The target is a DUF5133 domain-containing protein from Actinomycetes.

Target sequence: MLVPDPKVVRQLLTRYATLRIAHAEKETPRTAQDLAEVGNALCALMGVTCVHEAIAAADEVLLAAGRRTGTAAGGERDLPLAV

Starting antibody Fv: VH: QVQLVQSGAEVKKPGASVKVSCKASGYTFTMYIMNWMRQAPGQGLEWMGWIMVRTNYSTYADKFQGRVTFTLDTSISTAYMELSRLRSDDTAVYYCARQINSRQAALDYWGQGTLVTVSS VL: DVVMTQSPLSLPVTLGQPASISCRSSQSLLNSEGKNFLHWYLQKPGQSPQLLIYLASNRFSGVPDRFSGSGSGTDFTLKISRVEAEDVGVYYCMQSFKQPPTFGQGTKLEIK

Folding the sequences together gives this model.
């Protein structure tokens, strides 16, 4: 499977995170549907069947893209990741 | 009522290209992934790839990489599949199918199919 | 690619009798959440395929309850409790666990 475009990955991850916050704040049928839809899209994009695995894989794509562009990659302990 | 209506049958010569349309109605087009399959006469089903309407991102099966392109016109809720450098073994019925957004990769609604015949 | 193998490939059945179709995958379709990414379709003569069963055992909307799916991992079964005339066609299993999604060869059900 080809590596997905980091811009598409970021778009879906950002929407998923926004919906997670909205759903955690107030659970509604609408926010549950939106989460399911974006979770399904993330799984399809990353070629996996579980949203947690999709998020982890998507995070790795964005970390790799940040290293290529020279942007600040992590904020935790500033430990560099081997390429 | 969810409906996918495809363009009509086509007859092509080897080396030509074909573009099949799939017009969607009865649902929010941008919230679903569209898949493309084909079925040669008397044969089984073969997956060609998908396009995520929300992002305009496509993935193609390896066999078709470099010959197939998926495009969209969201203003008329239509997906397109274009297959180039046609060969006689590309003769098949081509289908679009919507992916169910609550369960990965199940294809809940299919177009009626478009027969593409490639003959010299 | 995941290979899907159906049996039988041809299934003549007397009206009102039960029918059973087997589908085997070359690797497990069970994900970490306990879901089996296996789906069943019916293609009636002259028509496009239609979804019958998704995730091994869930009937799609409008599908009669004489259709049922079972199985897990690599072995799956579609059962029809009493075959009716409108059940004639070719049945396909499809896996969506690994890309590319792949189909079985099909099982042609006929009334004998």
């Amino acid at each position: 499977m080809l590596v997905p475009d980091p811009k598409v990955v970021r778009q879906l991850l950002t929407r998923y995170a926004t919906l997670r916050i909205a759903h955690a704040e107030k659970e509604t049928p609408r926010t549950a549907q939106d989460l399911a839809e974006v979770g399904n899209a993330l799984c399809a994009l990353m070629g996996v069947t579980c949203v947690h695995e999709a998020i982890a894989a998507a995070d790795e794509v964005l970390l790799a893209a940040g290293r290529r562009t020279g942007t600040a990659a992590g904020g935790e302990r500033d430990l560099p990741l081997a390429v | 009522q969810v409906q996918l209506v495809q363009s009509g049958a086509e007859v092509k010569k080897p080396g030509a290209s074909v573009k099949v349309s799939c017009k969607a109605s009865g649902y929010t087009f941008t919230m679903y992934i569209m898949n493309w399959m084909r079925q040669a006469p008397g044969q089984g089903l073969e997956w060609m790839g998908w396009i995520m309407v929300r992002t305009n991102y496509s993935t193609y099966a390896d066999k078709f990489q470099g010959r197939v392109t998926f495009t969209l016109d969201t203003s008329i809720s239509t997906a397109y599949m274009e297959l180039s450098r046609l060969r006689s073994d590309d003769t098949a019925v081509y289908y679009c199918a919507r992916q169910i957004n609550s369960r990965q990769a199940a294809l809940d609604y299919w177009g009626q199919g478009t027969l593409v015949t490639v003959s010299s | 690619d995941v290979v899907m193998t159906q049996s039988p490939l041809s299934l003549p059945v007397t009206l009102g009798q039960p029918a059973s179709i087997s589908c085997r995958s070359s690797q497990s379709l069970l994900n970490s959440e306990g879901k089996n990414f296996l789906h069943w379709y019916l293609q009636k003569p002259g028509q496009s395929p239609q979804l019958l069963i998704y995730l091994a055992s869930n009937r799609f909307s409008g599908v009669p309850d004489r259709f049922s799916g079972s199985g897990s991992g690599t072995d799956f079964t579609l059962k029809i409790s009493r075959v009716e005339a409108e059940d004639v066609g070719v049945y396909y299993c499809m896996q969506s666990f690994k890309q590319p999604p792949t189909f079985g060869q099909g099982t042609k059900l006929e009334i004998k």

All structures and binding outcomes here were computed, and none were measured.

The first variant was heavy W50L+Q104A (numbering runs sequentially along each chain). W50, in CDR-H2, rested against target A44 and L45, while Q104, in CDR-H3, only grazed target N40. Bottom line on W50L+Q104A: much poorer predicted binding than the starting template. No reliable pose emerged, so there were no new contacts to inspect, and neither change could be blamed individually.

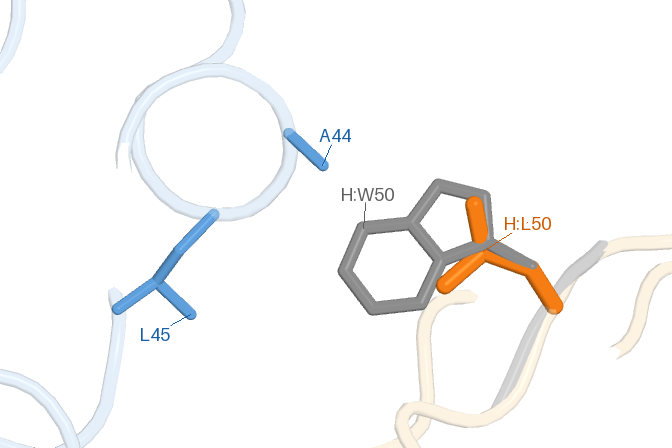
Heavy W50L overlaid on the earlier pose near target A44 and L45, with the old side chain gray, the new one orange and target residues blue. The close-ups each come from a single predicted structure, whose polar contacts are dashed; some don't hold up in repeat predictions, and the text doesn't count them.

Heavy T55Y replaced a CDR-H2 threonine that touched target V8 and L12. With this change, the binder was expected to bind more strongly, and the variant became the template. The tyrosine lay against target L12, R15, E37 and A41 and hydrogen-bonded to R15 and E37. Heavy M31 also gained contact with target Q33, and heavy R54 with target R15. Tyrosine probably suited this helical surface because its ring could cover nonpolar residues while its hydroxyl reached charged ones.

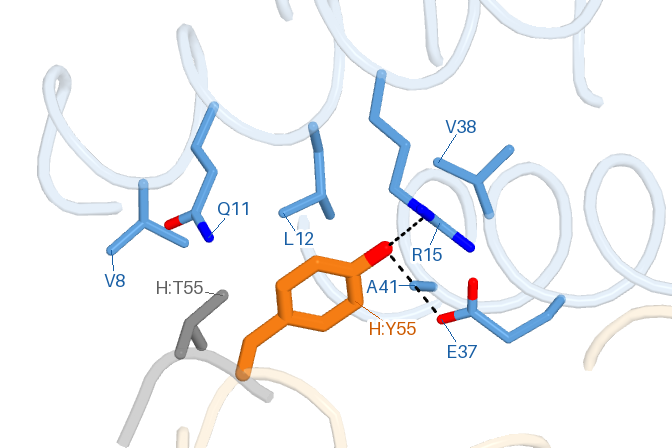
Heavy T55Y among target V8, L12, R15, E37 and A41.

Heavy M31R changed the CDR-H1 methionine lying against target Q33 and E37. Compared with the template, its predicted binding was judged about equivalent, so M31 stayed. The arginine formed salt bridges with target D34 and E37 but came close to target R30, and heavy Y55 lost its E37 hydrogen bond and A41 contact. Repulsion and those losses may have cancelled the gain.

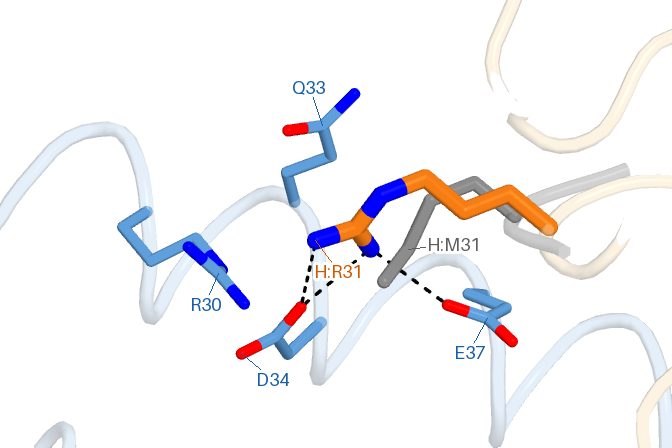
Heavy M31R beside target R30, Q33, D34 and E37.

Next came heavy R54E + light N31Y. Heavy R54 formed a salt bridge with target E37 and leaned on the like-charged R15, while light N31, in CDR-L1, touched and hydrogen-bonded to target T49. The pair was predicted to weaken binding greatly, and the template stayed. The complex could not be modelled with confidence. An acid facing target E37 or a bulky ring beside T49 could each have been responsible.

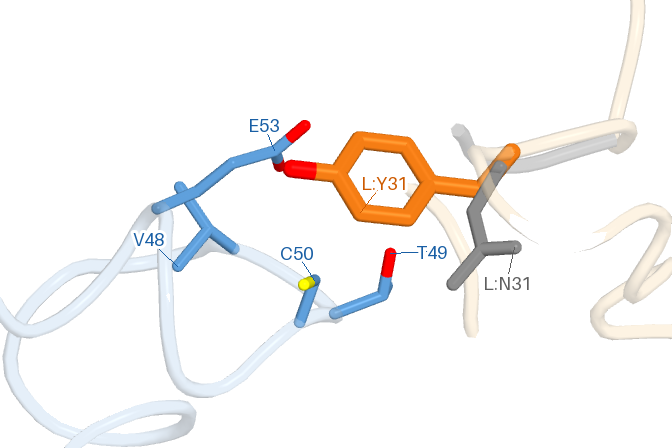
Light N31Y overlaid on the earlier pose near target V48, T49, C50 and E53.

Heavy Y57Q + light E33W altered a CDR-H2 tyrosine covering target V8 and L45, and a CDR-L1 glutamate touching target C50. Bottom line on this pair: far poorer predicted binding, so it was dropped. Without a trustworthy pose, losing an aromatic cover and crowding the target loop were both only possible explanations.

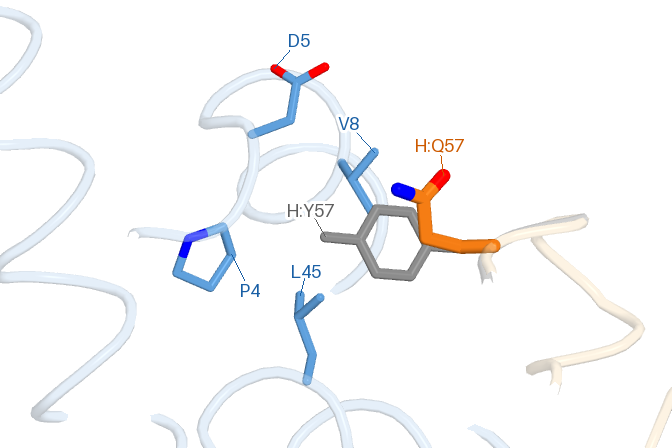
Heavy Y57Q overlaid on the earlier pose near target P4, D5, V8 and L45.

Light N31S shortened the asparagine that hydrogen-bonded to target T49. Changed this way, the binder was expected to bind less strongly, so N31 remained. Serine only brushed T49, and heavy M52 lost contact with target L45. Although serine can form hydrogen bonds, it was probably too short to keep this one.

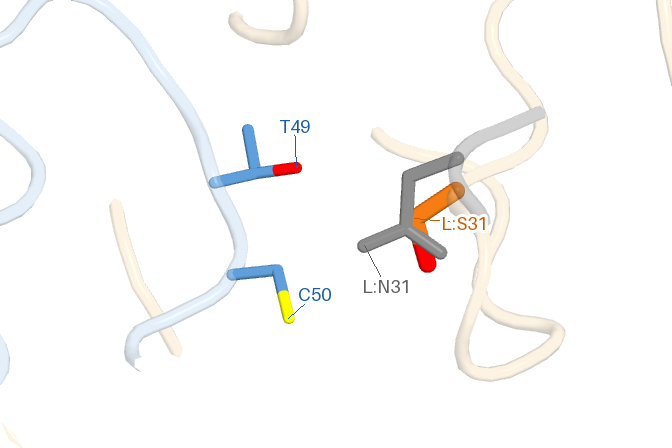
Light N31S next to target T49 and C50.

Heavy Y55I replaced the tyrosine spanning target L12, R15, E37 and A41. Against the template, its computed binding was judged far worse, and it was set aside. There was no dependable pose, but isoleucine lacks both the ring's reach and the hydroxyl, which likely mattered.

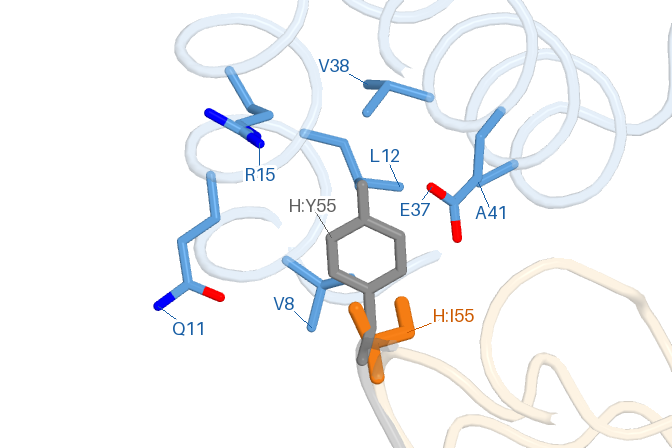
Heavy Y55I with target V8, L12, R15, E37 and A41.

Heavy Y55V put a smaller branched residue in place of the same tyrosine, with its hydrogen bonds to target R15 and E37. In the computational screen, Y55V was predicted to weaken binding, so Y55 stayed. Valine reached only target V8, suggesting that hydrophobicity alone was insufficient. The contacts did not explain why it suffered less than isoleucine.

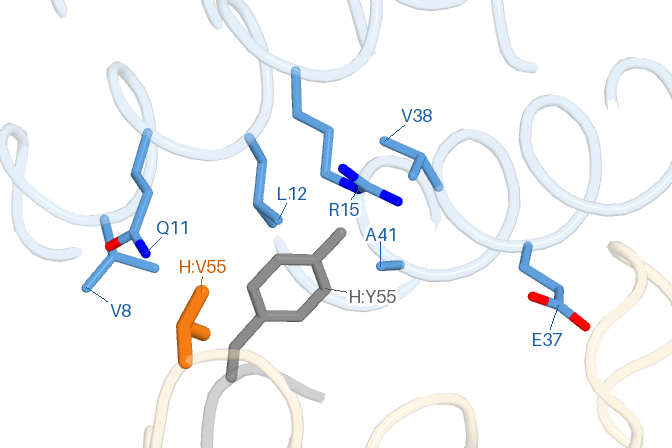
Heavy Y55V with target V8, L12, R15, E37 and A41.

Heavy M31H swapped the methionine on target Q33 and E37 for a ring. Bottom line on M31H: poorer predicted binding, and no change of template. Histidine kept only the E37 contact, and heavy Y55 lost its hydrogen bond to target E37 and its contact with A41. Arginine had cost Y55 the same interactions, but histidine apparently offered nothing in return.

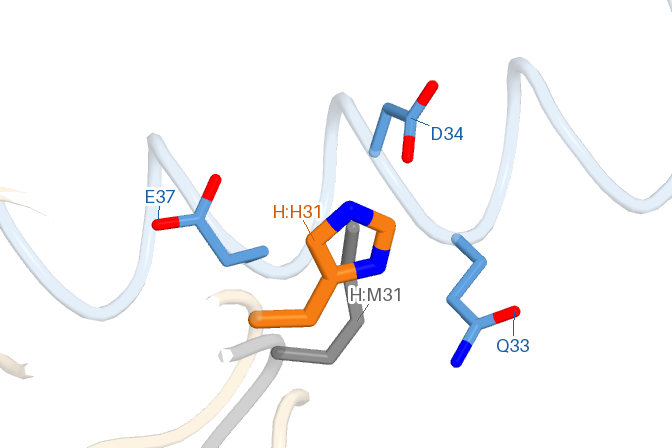
Heavy M31H beside target Q33, D34 and E37.

Heavy M52F changed a CDR-H2 methionine nestled against target A41 and L45. With phenylalanine there, the binder was expected to bind much less strongly, so M52 was retained. The ring touched target L12 and A41, and heavy Y55 picked up V8. However, heavy R54 lost its salt bridge to target E37, heavy Y55 its hydrogen bond to R15, and heavy M31 its contact with Q33. A rigid ring probably displaced neighbors that flexible methionine had accommodated.

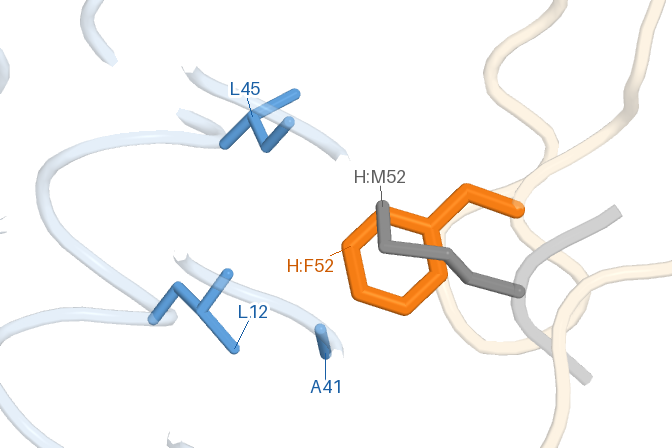
Heavy M52F with target L12, A41 and L45.

Heavy Y55I+N101Y replaced the tyrosine bonded to target R15 and E37, along with a CDR-H3 asparagine that skimmed target A36, E37 and N40. Its predicted binding was judged far worse than the template's, and it was discarded. No convincing pose was found. Y55I alone had done similar damage, so the effect of N101Y remained unclear.

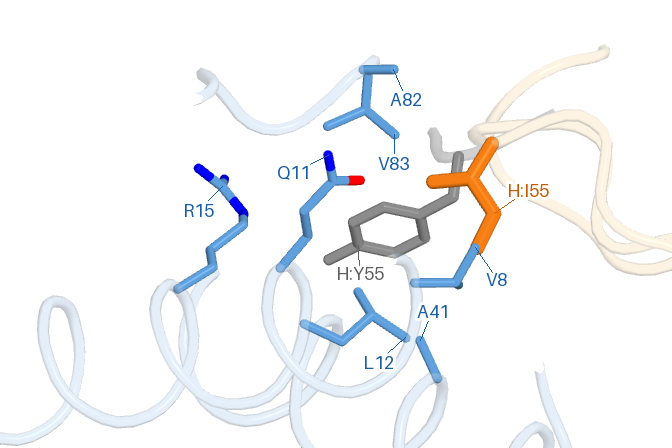
Heavy Y55I with target V8, Q11, L12, R15 and A41.

Heavy I100V+R103G trimmed two CDR-H3 residues. I100 grazed target N40, while R103 lay against target C43 and V51 and made a backbone hydrogen bond to N40. The pair was predicted to strengthen binding and became the template. V100 still only grazed N40, and G103 kept the backbone bond but lost the arginine's packing. The contacts did not explain the gain, though a less bulky loop may have settled more easily. Neither change was tested alone.

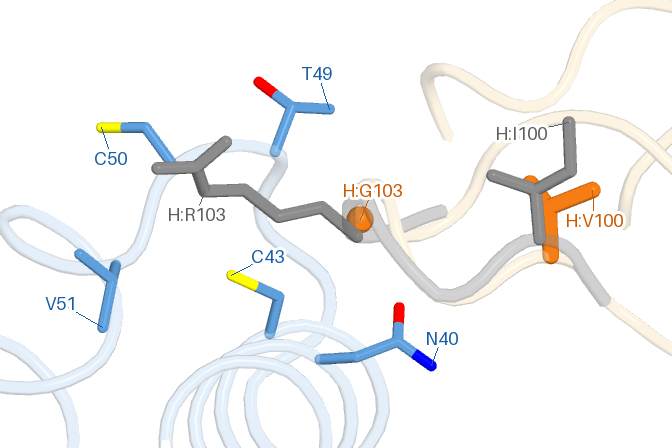
Heavy I100V+R103G near target N40, C43 and V51.

Heavy Q104S shortened a glutamine that, in this template, pressed against target C43 and A44 and hydrogen-bonded to their backbone. Bottom line on Q104S: improved predicted binding, and it was carried forward. Serine had no consistent target contact. Elsewhere, heavy N101 settled onto target A36 and E37, and heavy R54 onto E37, while heavy Y55 lost its packing with E37 and A41, and heavy G103 its bond to N40. The benefit was probably indirect, with the smaller residue letting CDR-H3 reseat.

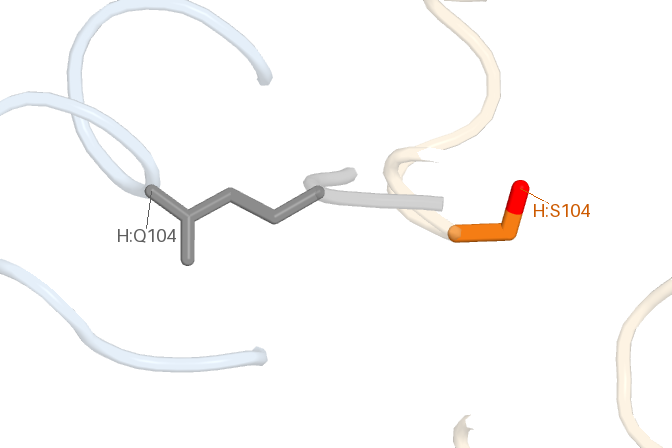
Heavy Q104S with the old binder overlaid on the new pose and no target residue near enough to draw.

Heavy W50L+N101H changed the tryptophan on target A44 and the asparagine that now touched target A36 and E37 and hydrogen-bonded to N40. This binder was expected to bind about as strongly, so the template stayed. Leucine kept the A44 contact. Histidine touched target Q33 and A36, bonded to the Q33 backbone, and used its own backbone to bond to N40. Heavy I33, M52 and Y55 gained packing, while heavy V100 lost a backbone bond to target N40 and light N31 its packing on T49. These shifts may have balanced out, and tryptophan seemed dispensable in this setting.

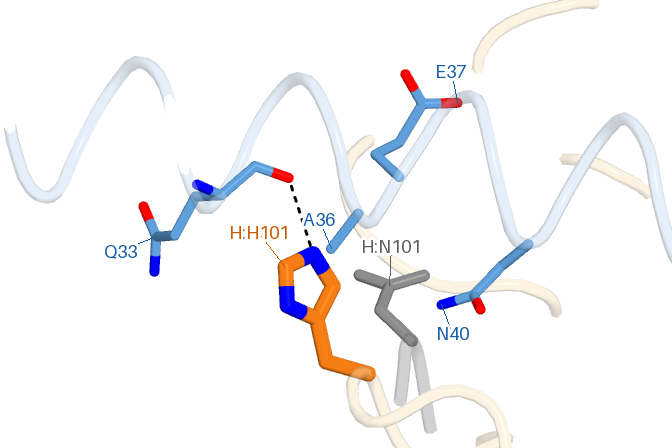
Heavy N101H beside target Q33, A36, E37 and N40.

Light N31S was tried on the updated template, where the asparagine still touched and hydrogen-bonded to target T49. Its modelled binding was judged worse, and it was not kept. Serine again hardly reached T49, and heavy R54 lost its packing against target E37. The repeated result suggested that side-chain length mattered here.

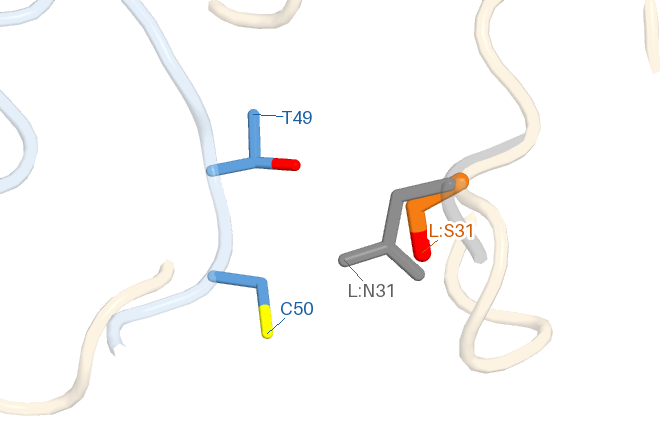
Light N31S with target T49 and C50.

Heavy N101G + light S32L removed the side chain engaging target A36, E37 and N40, and replaced a CDR-L1 serine hydrogen-bonded to target E53. In the screen, the pair was predicted to weaken binding, leaving the template unchanged. Glycine only skimmed A36 and N40, and leucine touched E53 without a hydrogen bond. Heavy Y55 regained target A41, while heavy R54 lost its packing on E37. Either lost hydrogen bond could have contributed.

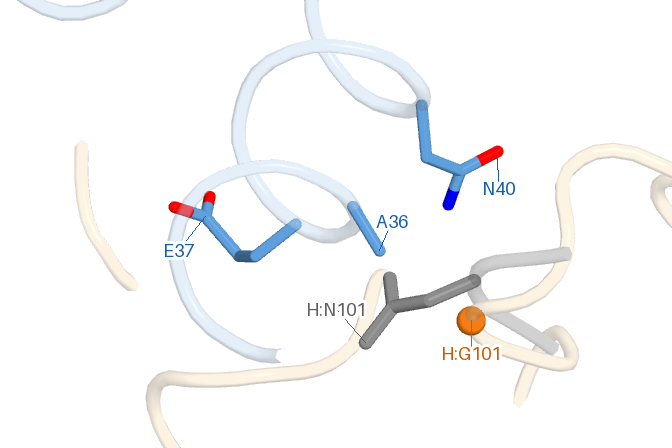
Heavy N101G near target A36, E37 and N40.

The best design overall was heavy T55Y+I100V+R103G+Q104S, with a confidently modelled interface and far better predicted binding than the start.

Final sequence: VH: QVQLVQSGAEVKKPGASVKVSCKASGYTFTMYIMNWMRQAPGQGLEWMGWIMVRYNYSTYADKFQGRVTFTLDTSISTAYMELSRLRSDDTAVYYCARQVNSGSAALDYWGQGTLVTVSS VL: DVVMTQSPLSLPVTLGQPASISCRSSQSLLNSEGKNFLHWYLQKPGQSPQLLIYLASNRFSGVPDRFSGSGSGTDFTLKISRVEAEDVGVYYCMQSFKQPPTFGQGTKLEIK

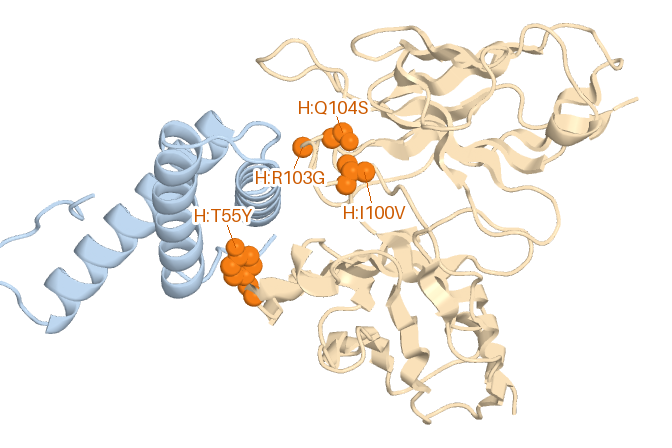
The final complex, with the target pale blue, the binder pale orange and side chains that differ from the start as orange spheres.

On the target's helices, the predictions favor tyrosine at heavy 55, covering target Q11 and L12 and hydrogen-bonding to R15. They also favor flexible methionine at heavy 52 against target A41, and a long side chain at heavy 31 beside Q33 and E37. On the target loop, they favor asparagine at light 31 to reach T49, which light F37 and F97 also contacted. In CDR-H3, they favor small residues: serine at heavy 104, and V100 together with G103.

Heavy R54 against target E37, heavy Y57 over V8 and L45, heavy N101 at N40 and light S32 at E53 look worth keeping, although each was changed only as part of a pair. The predictions argue against branched aliphatic residues at heavy 55, phenylalanine at heavy 52, histidine at heavy 31 and serine at light 31.